The target is a putative NAD(P)H nitroreductase.

Target sequence: MTTLDISRPTTDSQSPTAVKPATGDGPKASAALDVLLSRQSQWPLTEPGPADAELDLIFDAALRAPDHGNLRPWRFVTIRGDARGSLGDLLVDLASARSPDEPRSAHAHRRQKAFAAPLVIALGAAISAHPKVPEIEQLLAAGAAAMNMLNAIHALGYGGFWSTGPDSYEARLHDALGFAPNERLLGFIFVGTPKTPGQAPTRPARSAHVREWQPTQPAQN

Starting minibinder sequence: SDEGLTPEEKKLKEALDFAFVILEDNADLAVAYLKSNGVDLEIFLEYIKNRADEELYQAFKEAAKRQ

Predicted structure:
Amino acid sequence: MTTLDISRPTTDSQSPTAVKPATGDGPKASAALDVLLSRQSQWPLTEPGPADAELDLIFDAALRAPDHGNLRPWRFVTIRGDARGSLGDLLVDLASARSPDEPRSAHAHRRQKAFAAPLVIALGAAISAHPKVPEIEQLLAAGAAAMNMLNAIHALGYGGFWSTGPDSYEARLHDALGFAPNERLLGFIFVGTPKTPGQAPTRPARSAHVREWQPTQPAQN
Amino acid sequence: SDEGLTPEEKKLKEALDFAFVILEDNADLAVAYLKSNGVDLEIFLEYIKNRADEELYQAFKEAAKRQ
């Protein structure tokens, strides 16, 4: 049986106890938890986008993601200003190609997606053949980087939205954005100022997603 | 086209168009977006009736029920 247990989260030479403080619920952790617990996807987004120094912090946060083997698989392509128009045209072309019996004008509204924020970040993952780090872990590292970005965006007072849709997996879009053959497009992160405080959908109950493992004793017969 | 539309009609069309873009990505967010813009969900249902495939149409209806 080839190993399917990449989920050996306890195999880390980094002890989880090294990050668990001995103290209980400190006030310092409460502010960071407020960011994590209050973040919601926000779309559409308006000007301003983050200033250059703020964008540097957003990317620095992304680079803090856990990354087995230090492969640094994350790739980021920023799209803003008039370049968003070229992205929008591609999105319309892709939708038209998927529905060849419809006129292109039936898909013209899809161009608006590219203008849904002042900053659009294409997220990619550079996948390498590695003897110890399977592809799923490399993709998870890129996903962790994206999540760190979304939290940093929120902590800075901006809104963010990670869009994946069917266009994200189209070879034409991949190639137009300049991703290498071993790089996977994982979607787009839209960044800007929320127009209004939206009402997020109700989150599912923890009990639907979290359970305690109860080991089963092996049968004697 | 937008030609000949009042400012109110242009705002509604833009909201419907963008809600449809959101719907292709996240149905719950599309519902929230429509509500925050004061757009009657039945108007949007009519708007997508002949634009969205059945799966997407049903995803919107299910999201609307959750809210």
């Amino acid at each position: 049986m080839t190993t399917l247990d990449i989920s050996r989260p306890t195999t880390d030479s980094q002890s989880p106890t090294a990050v668990k403080p001995a103290t209980g619920d400190g006030p310092k952790a409460s502010a960071a938890l407020d960011v994590l617990l209050s973040r919601q996807s926000q779309w559409p987004l308006t000007e301003p986008g983050p200033a250059d120094a703020e964008l540097d912090l957003i990317f620095d946060a992304a680079l803090r993601a856990p990354d087995h083997g230090n492969l640094r698989p994350w790739r980021f392509v920023t799209i803003r200003g008039d370049a968003r128009g070229s992205l929008g045209d591609l999105l319309v072309d892709l939708a038209s190609a998927r529905s060849p019996d419809e006129p292109r004008s039936a898909h013209a509204h899809r161009r608006q997606k590219a203008f849904a924020a002042p900053l659009v970040i294409a997220l990619g993952a550079a996948i390498s053949a590695h003897p110890k780090v399977p592809e799923i872990e490399q993709l998870l590292a890129a996903g962790a980087a994206a999540m760190n970005m979304l939290n940093a965006i929120h902590a800075l007072g901006y809104g963010g939205f990670w869009s994946t849709g069917p266009d994200s997996y189209e070879a034409r879009l991949h190639d137009a954005l300049g991703f290498a053959p071993n790089e996977r497009l994982l979607g787009f992160i839209f960044v800007g100022t929320p127009k209004t405080p939206g009402q997020a959908p109700t989150r599912p109950a923890r009990s639907a997603h979290v359970r305690e493992w109860q080991p089963t004793q092996p049968a004697q017969n | 086209s937008d030609e000949g539309l009042t400012p109110e009609e242009k705002k509604l069309k833009e909201a419907l168009d963008f809600a449809f873009v959101i719907l292709e990505d996240n149905a719950d967010l599309a519902v929230a977006y429509l509500k925050s813009n004061g757009v009657d969900l039945e108007i949007f249902l009519e708007y997508i009736k002949n634009r969205a495939d059945e799966e997407l149409y049903q995803a919107f209806k299910e999201a609307a029920k959750r809210q």

All structures and binding effects here are computed predictions, not measurements.

## Design 1: A32G

With A32G, the binder was expected to bind about as tightly as the start, which remained the running best. A32, in the binder's second helix, only grazed target Q199, and glycine made no lasting contact. So marginal a contact probably contributed little.

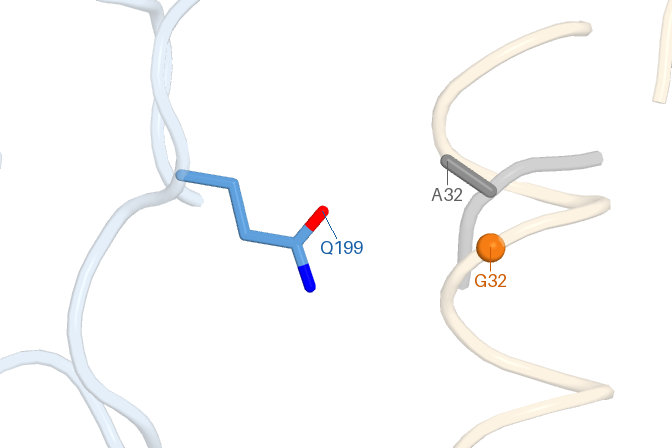
A32G near target Q199, with the old side chain gray, the new one orange and the target blue. In every panel, a dashed line is a polar contact in that particular model; the text goes by what most predictions agree on, which may be fewer bonds.

## Design 2: F18Y+V21L

In simulations of the complex, the F18Y+V21L variant was predicted to bind less favorably than the running best. On the binder's first helix, F18 had packed against target W43, P44, Q112 and A116, and V21 against target H109 and K113. The variant could not be placed reliably. An added hydroxyl or a larger aliphatic group may have crowded this face.

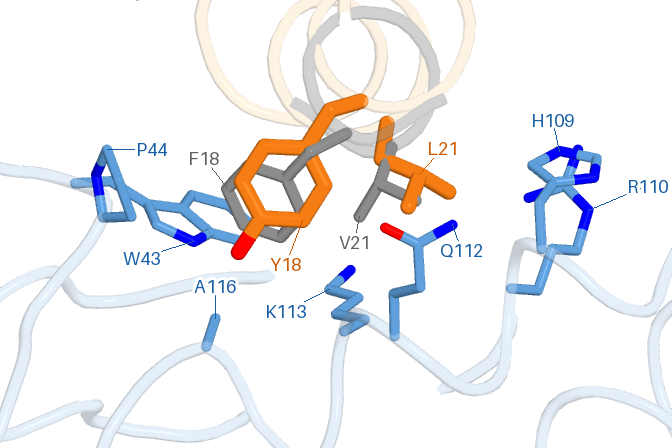
F18Y+V21L among target W43, P44, H109, Q112, K113 and A116.

## Design 3: V21H

Under V21H, predicted affinity for the target went down sharply. Valine had rested against target H109 and K113, and histidine gave no dependable binding geometry. Because this substitution came alone, it suggests that the site suits a compact nonpolar side chain better than a larger polar ring.

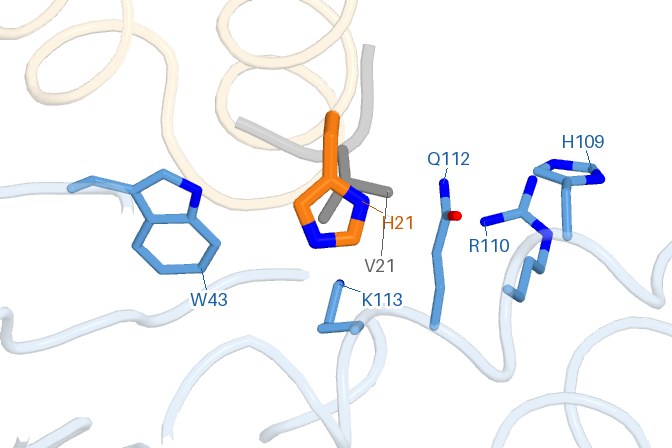
V21H with target W43, H109 and K113.

## Design 4: F20E+S36Y

Modeled engagement of the target by the F20E+S36Y variant waned. Binder F20, in the first helix, had lain against target H109, while binder S36, in the second, just brushed target T196. The new arrangement was uncertain. Losing aromatic packing is a plausible cause, although the bulky tyrosine could also have contributed.

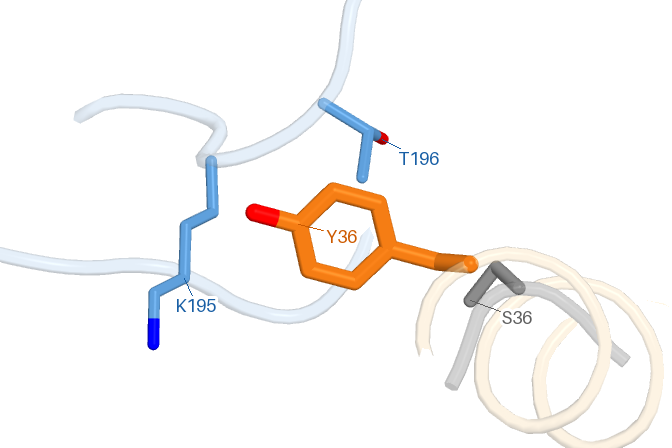
S36Y beside target K195 and T196.

## Design 5: N26Y+L29E

With N26Y+L29E, the binder was expected to bind less tightly. Its loop residue N26 and second-helix L29 had both touched target F161, and the variant yielded no trustworthy model of the complex. Glutamate is generally a poor substitute for leucine against an aromatic ring, but its effect could not be separated from the tyrosine's.

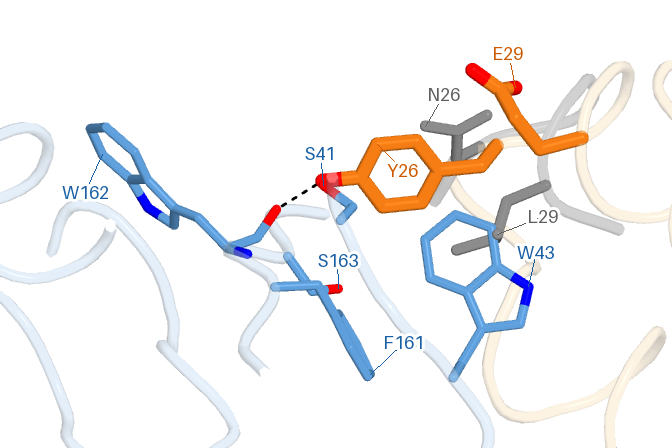
N26Y+L29E near target W43, F161 and S163.

## Design 6: E24Q+Y33N

In simulations, the E24Q+Y33N variant was predicted to bind about as favorably as the running best, and it was not kept. Binder position 24 exchanged a salt bridge with target R110 for a hydrogen bond to target Q112, and position 33 lost its packing against target P44.

The binder also shifted. Its D17, F18 and V21 left target H109, A116 and K113, respectively, while V21 reached target W43. New hydrogen bonds joined binder R51 to target H109, through backbone, and binder D53 to target H107. Gains and losses apparently balanced.

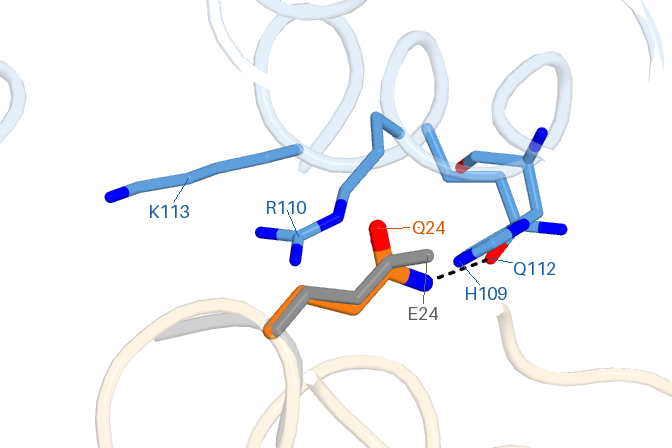
E24Q with target R110 and Q112, the old binder overlaid on the new pose.

## Design 7: N26I

Under N26I, computed affinity fell steeply. The binder's loop asparagine had contacted target F161, but where isoleucine would sit was unclear, so contacts do not explain the drop. One possibility is that a side chain branched so near the backbone fits this turn poorly.

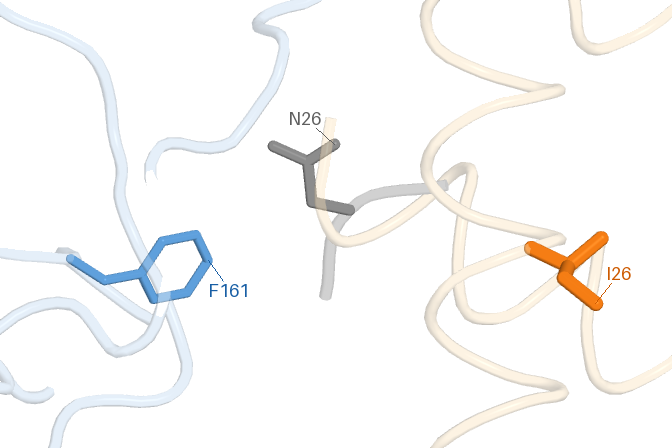
N26I beside target F161, with the variant overlaid on the earlier pose.

## Design 8: I22E

Predicted engagement by the I22E variant weakened greatly. I22, in the binder's first helix, had packed against target W43, and no convincing placement emerged with glutamate. Burying a carboxylate against tryptophan means stripping away its water without supplying a countercharge, a likely source of the penalty.

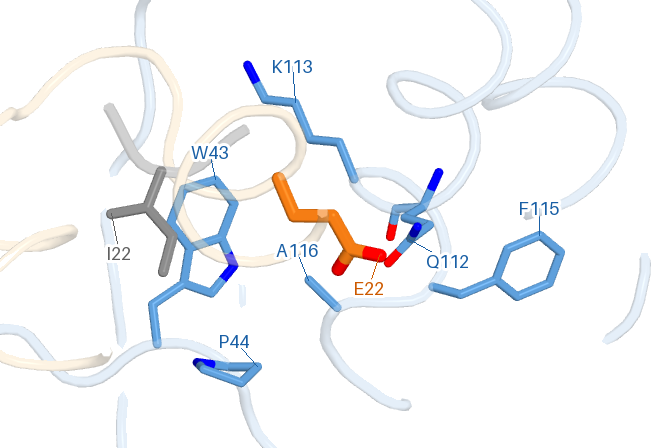
I22E near target W43 and P44, with the variant overlaid on the earlier pose.

## Design 9: D17Y+V21D

With D17Y+V21D, the binder was expected to bind far less tightly. Both original first-helix residues had touched target H109, with valine also meeting target K113. The new contacts could not be assigned. Aspartate might seem a natural partner for that lysine, but it probably sacrificed nonpolar packing, and the tyrosine may have added its own cost.

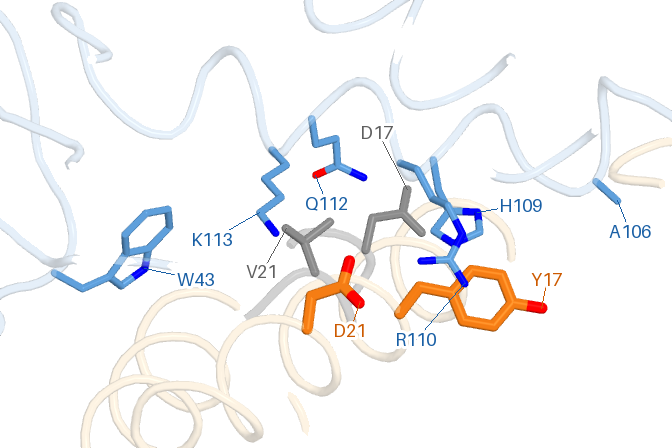
D17Y+V21D with target W43, H109 and K113.

## Design 10: D17Y+D28M

In simulations, the D17Y+D28M variant was predicted to bind far less favorably than the running best, still the starting design. Binder D17 had contacted target H109, whereas D28, in the binder's second helix, had no consistent partner. The variant's position was unresolved. D17Y is suspect because it also featured in the previous design, though it was never tested alone.

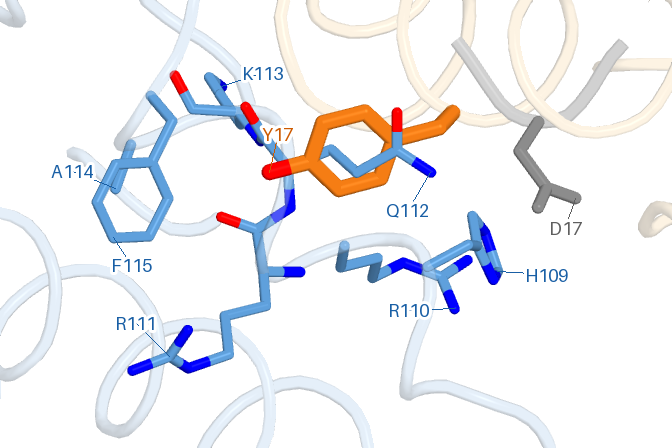
D17Y near target H109 and Q112, with the variant overlaid on the earlier pose.

## Design 11: F18M+D25E

Under F18M+D25E, predicted affinity went up sharply, and this design became the running best. Binder M18 kept phenylalanine's contacts with target P44, Q112 and A116 but gave up W43. Binder E25 retained packing against target W43, F161 and S163, the salt bridge to K113 and the hydrogen bond to S163, while losing a hydrogen bond to the T164 backbone.

Nearby, binder V21 gained contact with target W43, and binder I22 with target P44. Flexible methionine and a longer acid may together have let the first helix settle better, but neither can take sole credit.

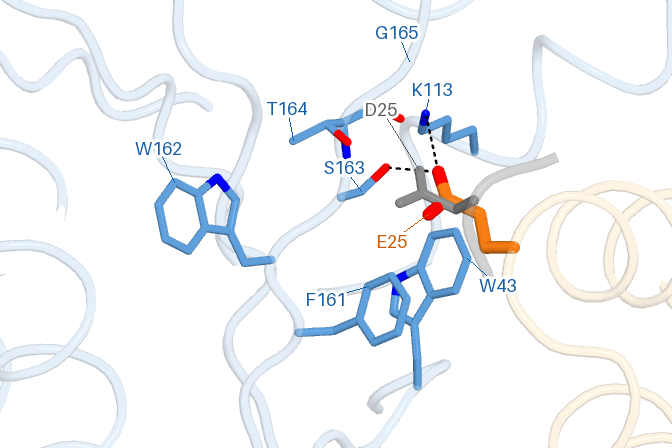
D25E among target W43, K113, F161, S163 and T164.

## Design 12: V21Y+E25W

Modeled engagement by the V21Y+E25W variant waned severely. Binder Y21 touched target W43 and K113 but no longer H109. Binder W25 kept only target W43, forfeiting the salt bridge and hydrogen bond. Although binder E24 gained a hydrogen bond to target H109, binder M18 left target P44 and A116, and binder L29 left target F161. The large rings probably wedged the surfaces apart.

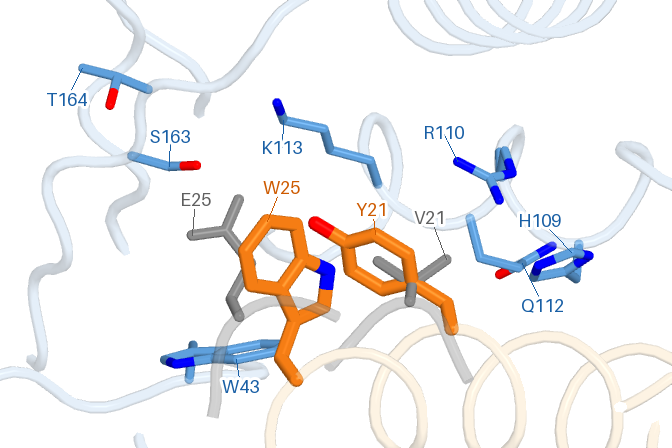
V21Y+E25W with target W43, H109, K113 and S163.

## Design 13: F20W+N37E

With F20W+N37E, the binder was expected to bind more tightly, and both substitutions were carried forward. Binder W20 packed against target H109, as phenylalanine had. In the second helix, N37 had scarcely reached target K195, whereas E37 formed a salt bridge with it. The broader ring, the new charge pair or both could account for the gain.

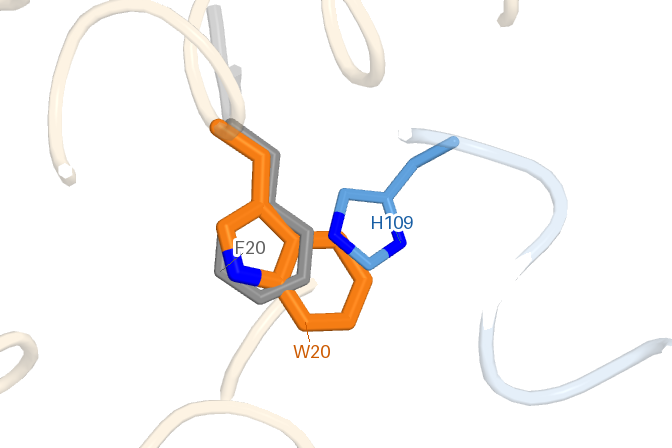
F20W beside target H109.

## Design 14: N26R

In simulations, the N26R variant was predicted to bind more favorably than the running best and replaced it. By this stage, binder N26 had no persistent target contact, and arginine restored packing against target F161. Its long, flexible chain can plausibly reach the ring without the crowding near the backbone that isoleucine would bring.

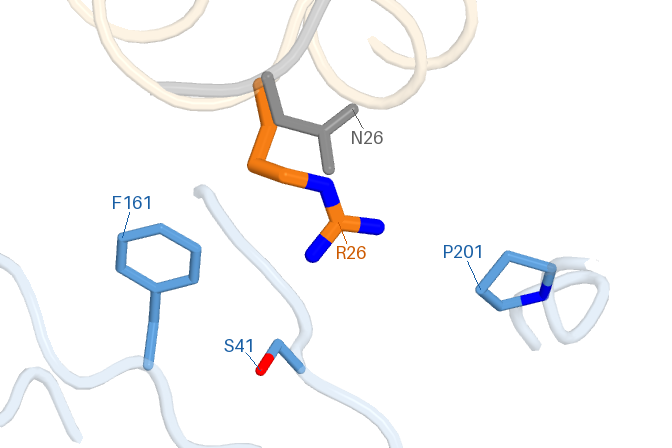
N26R with target S41, F161 and P201.

## Design 15: D17A+M18V

Under D17A+M18V, computed affinity went down, and the running best stood. Binder A17 still touched target H109 but lost Q112, while binder V18 kept target P44 and Q112 but lost A116. Both side chains were shorter, so reduced reach is a reasonable explanation.

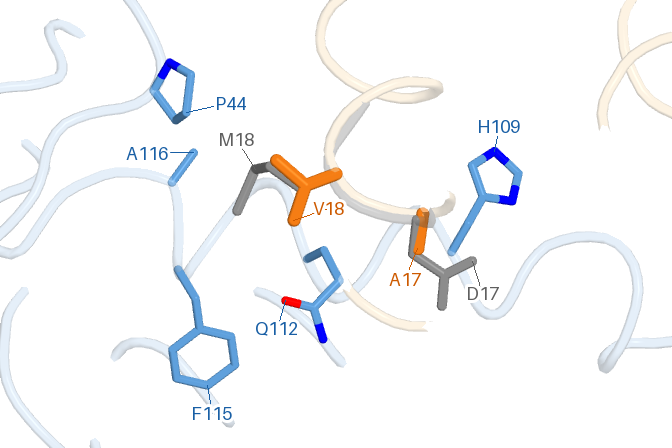
D17A+M18V among target P44, H109, Q112 and A116.

## What the predictions favor

The best overall was design 14, which carried F18M+F20W+D25E+N26R+N37E and was predicted to bind far more tightly than the start, with a confidently modeled interface.

Final sequence: SDEGLTPEEKKLKEALDMAWVILEERADLAVAYLKSEGVDLEIFLEYIKNRADEELYQAFKEAAKRQ

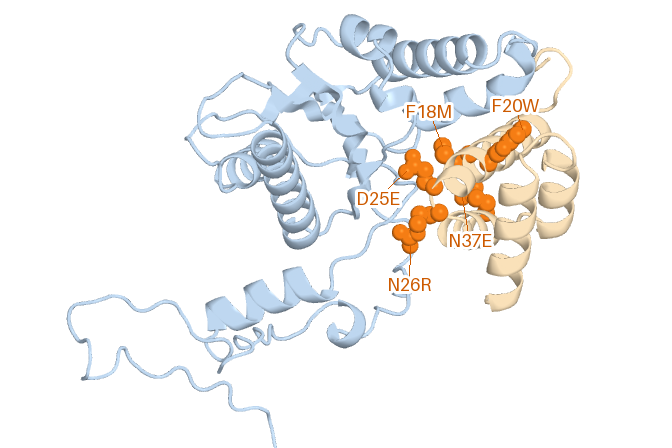
The final complex, with the target pale blue, the binder pale orange and side chains that differ from the start as orange spheres.

The predictions favor a binder whose first helix carries most of the interface. Its nonpolar center has methionine at 18 reaching target P44, Q112 and A116, compact valine at 21 against target W43, H109 and K113, and isoleucine at 22 against target W43 and P44. Alongside, glutamate at 25 pairs with target K113 and hydrogen-bonds to target S163, while aspartate at 17 and an aromatic residue at 20 meet target H109.

Beyond that helix, the favored binder covers target F161 with arginine at 26 and leucine at 29, and offers glutamate at 37 to target K195. Binder positions 24, 32 and 33 appeared more tolerant.

The models argue against histidine at binder position 21, an acid at 22 and isoleucine at 26. Less directly, paired substitutions warn against extra bulk or an acid at 21, large rings at 17 or 25, acids at 20 or 29, and shortening 17 and 18 together.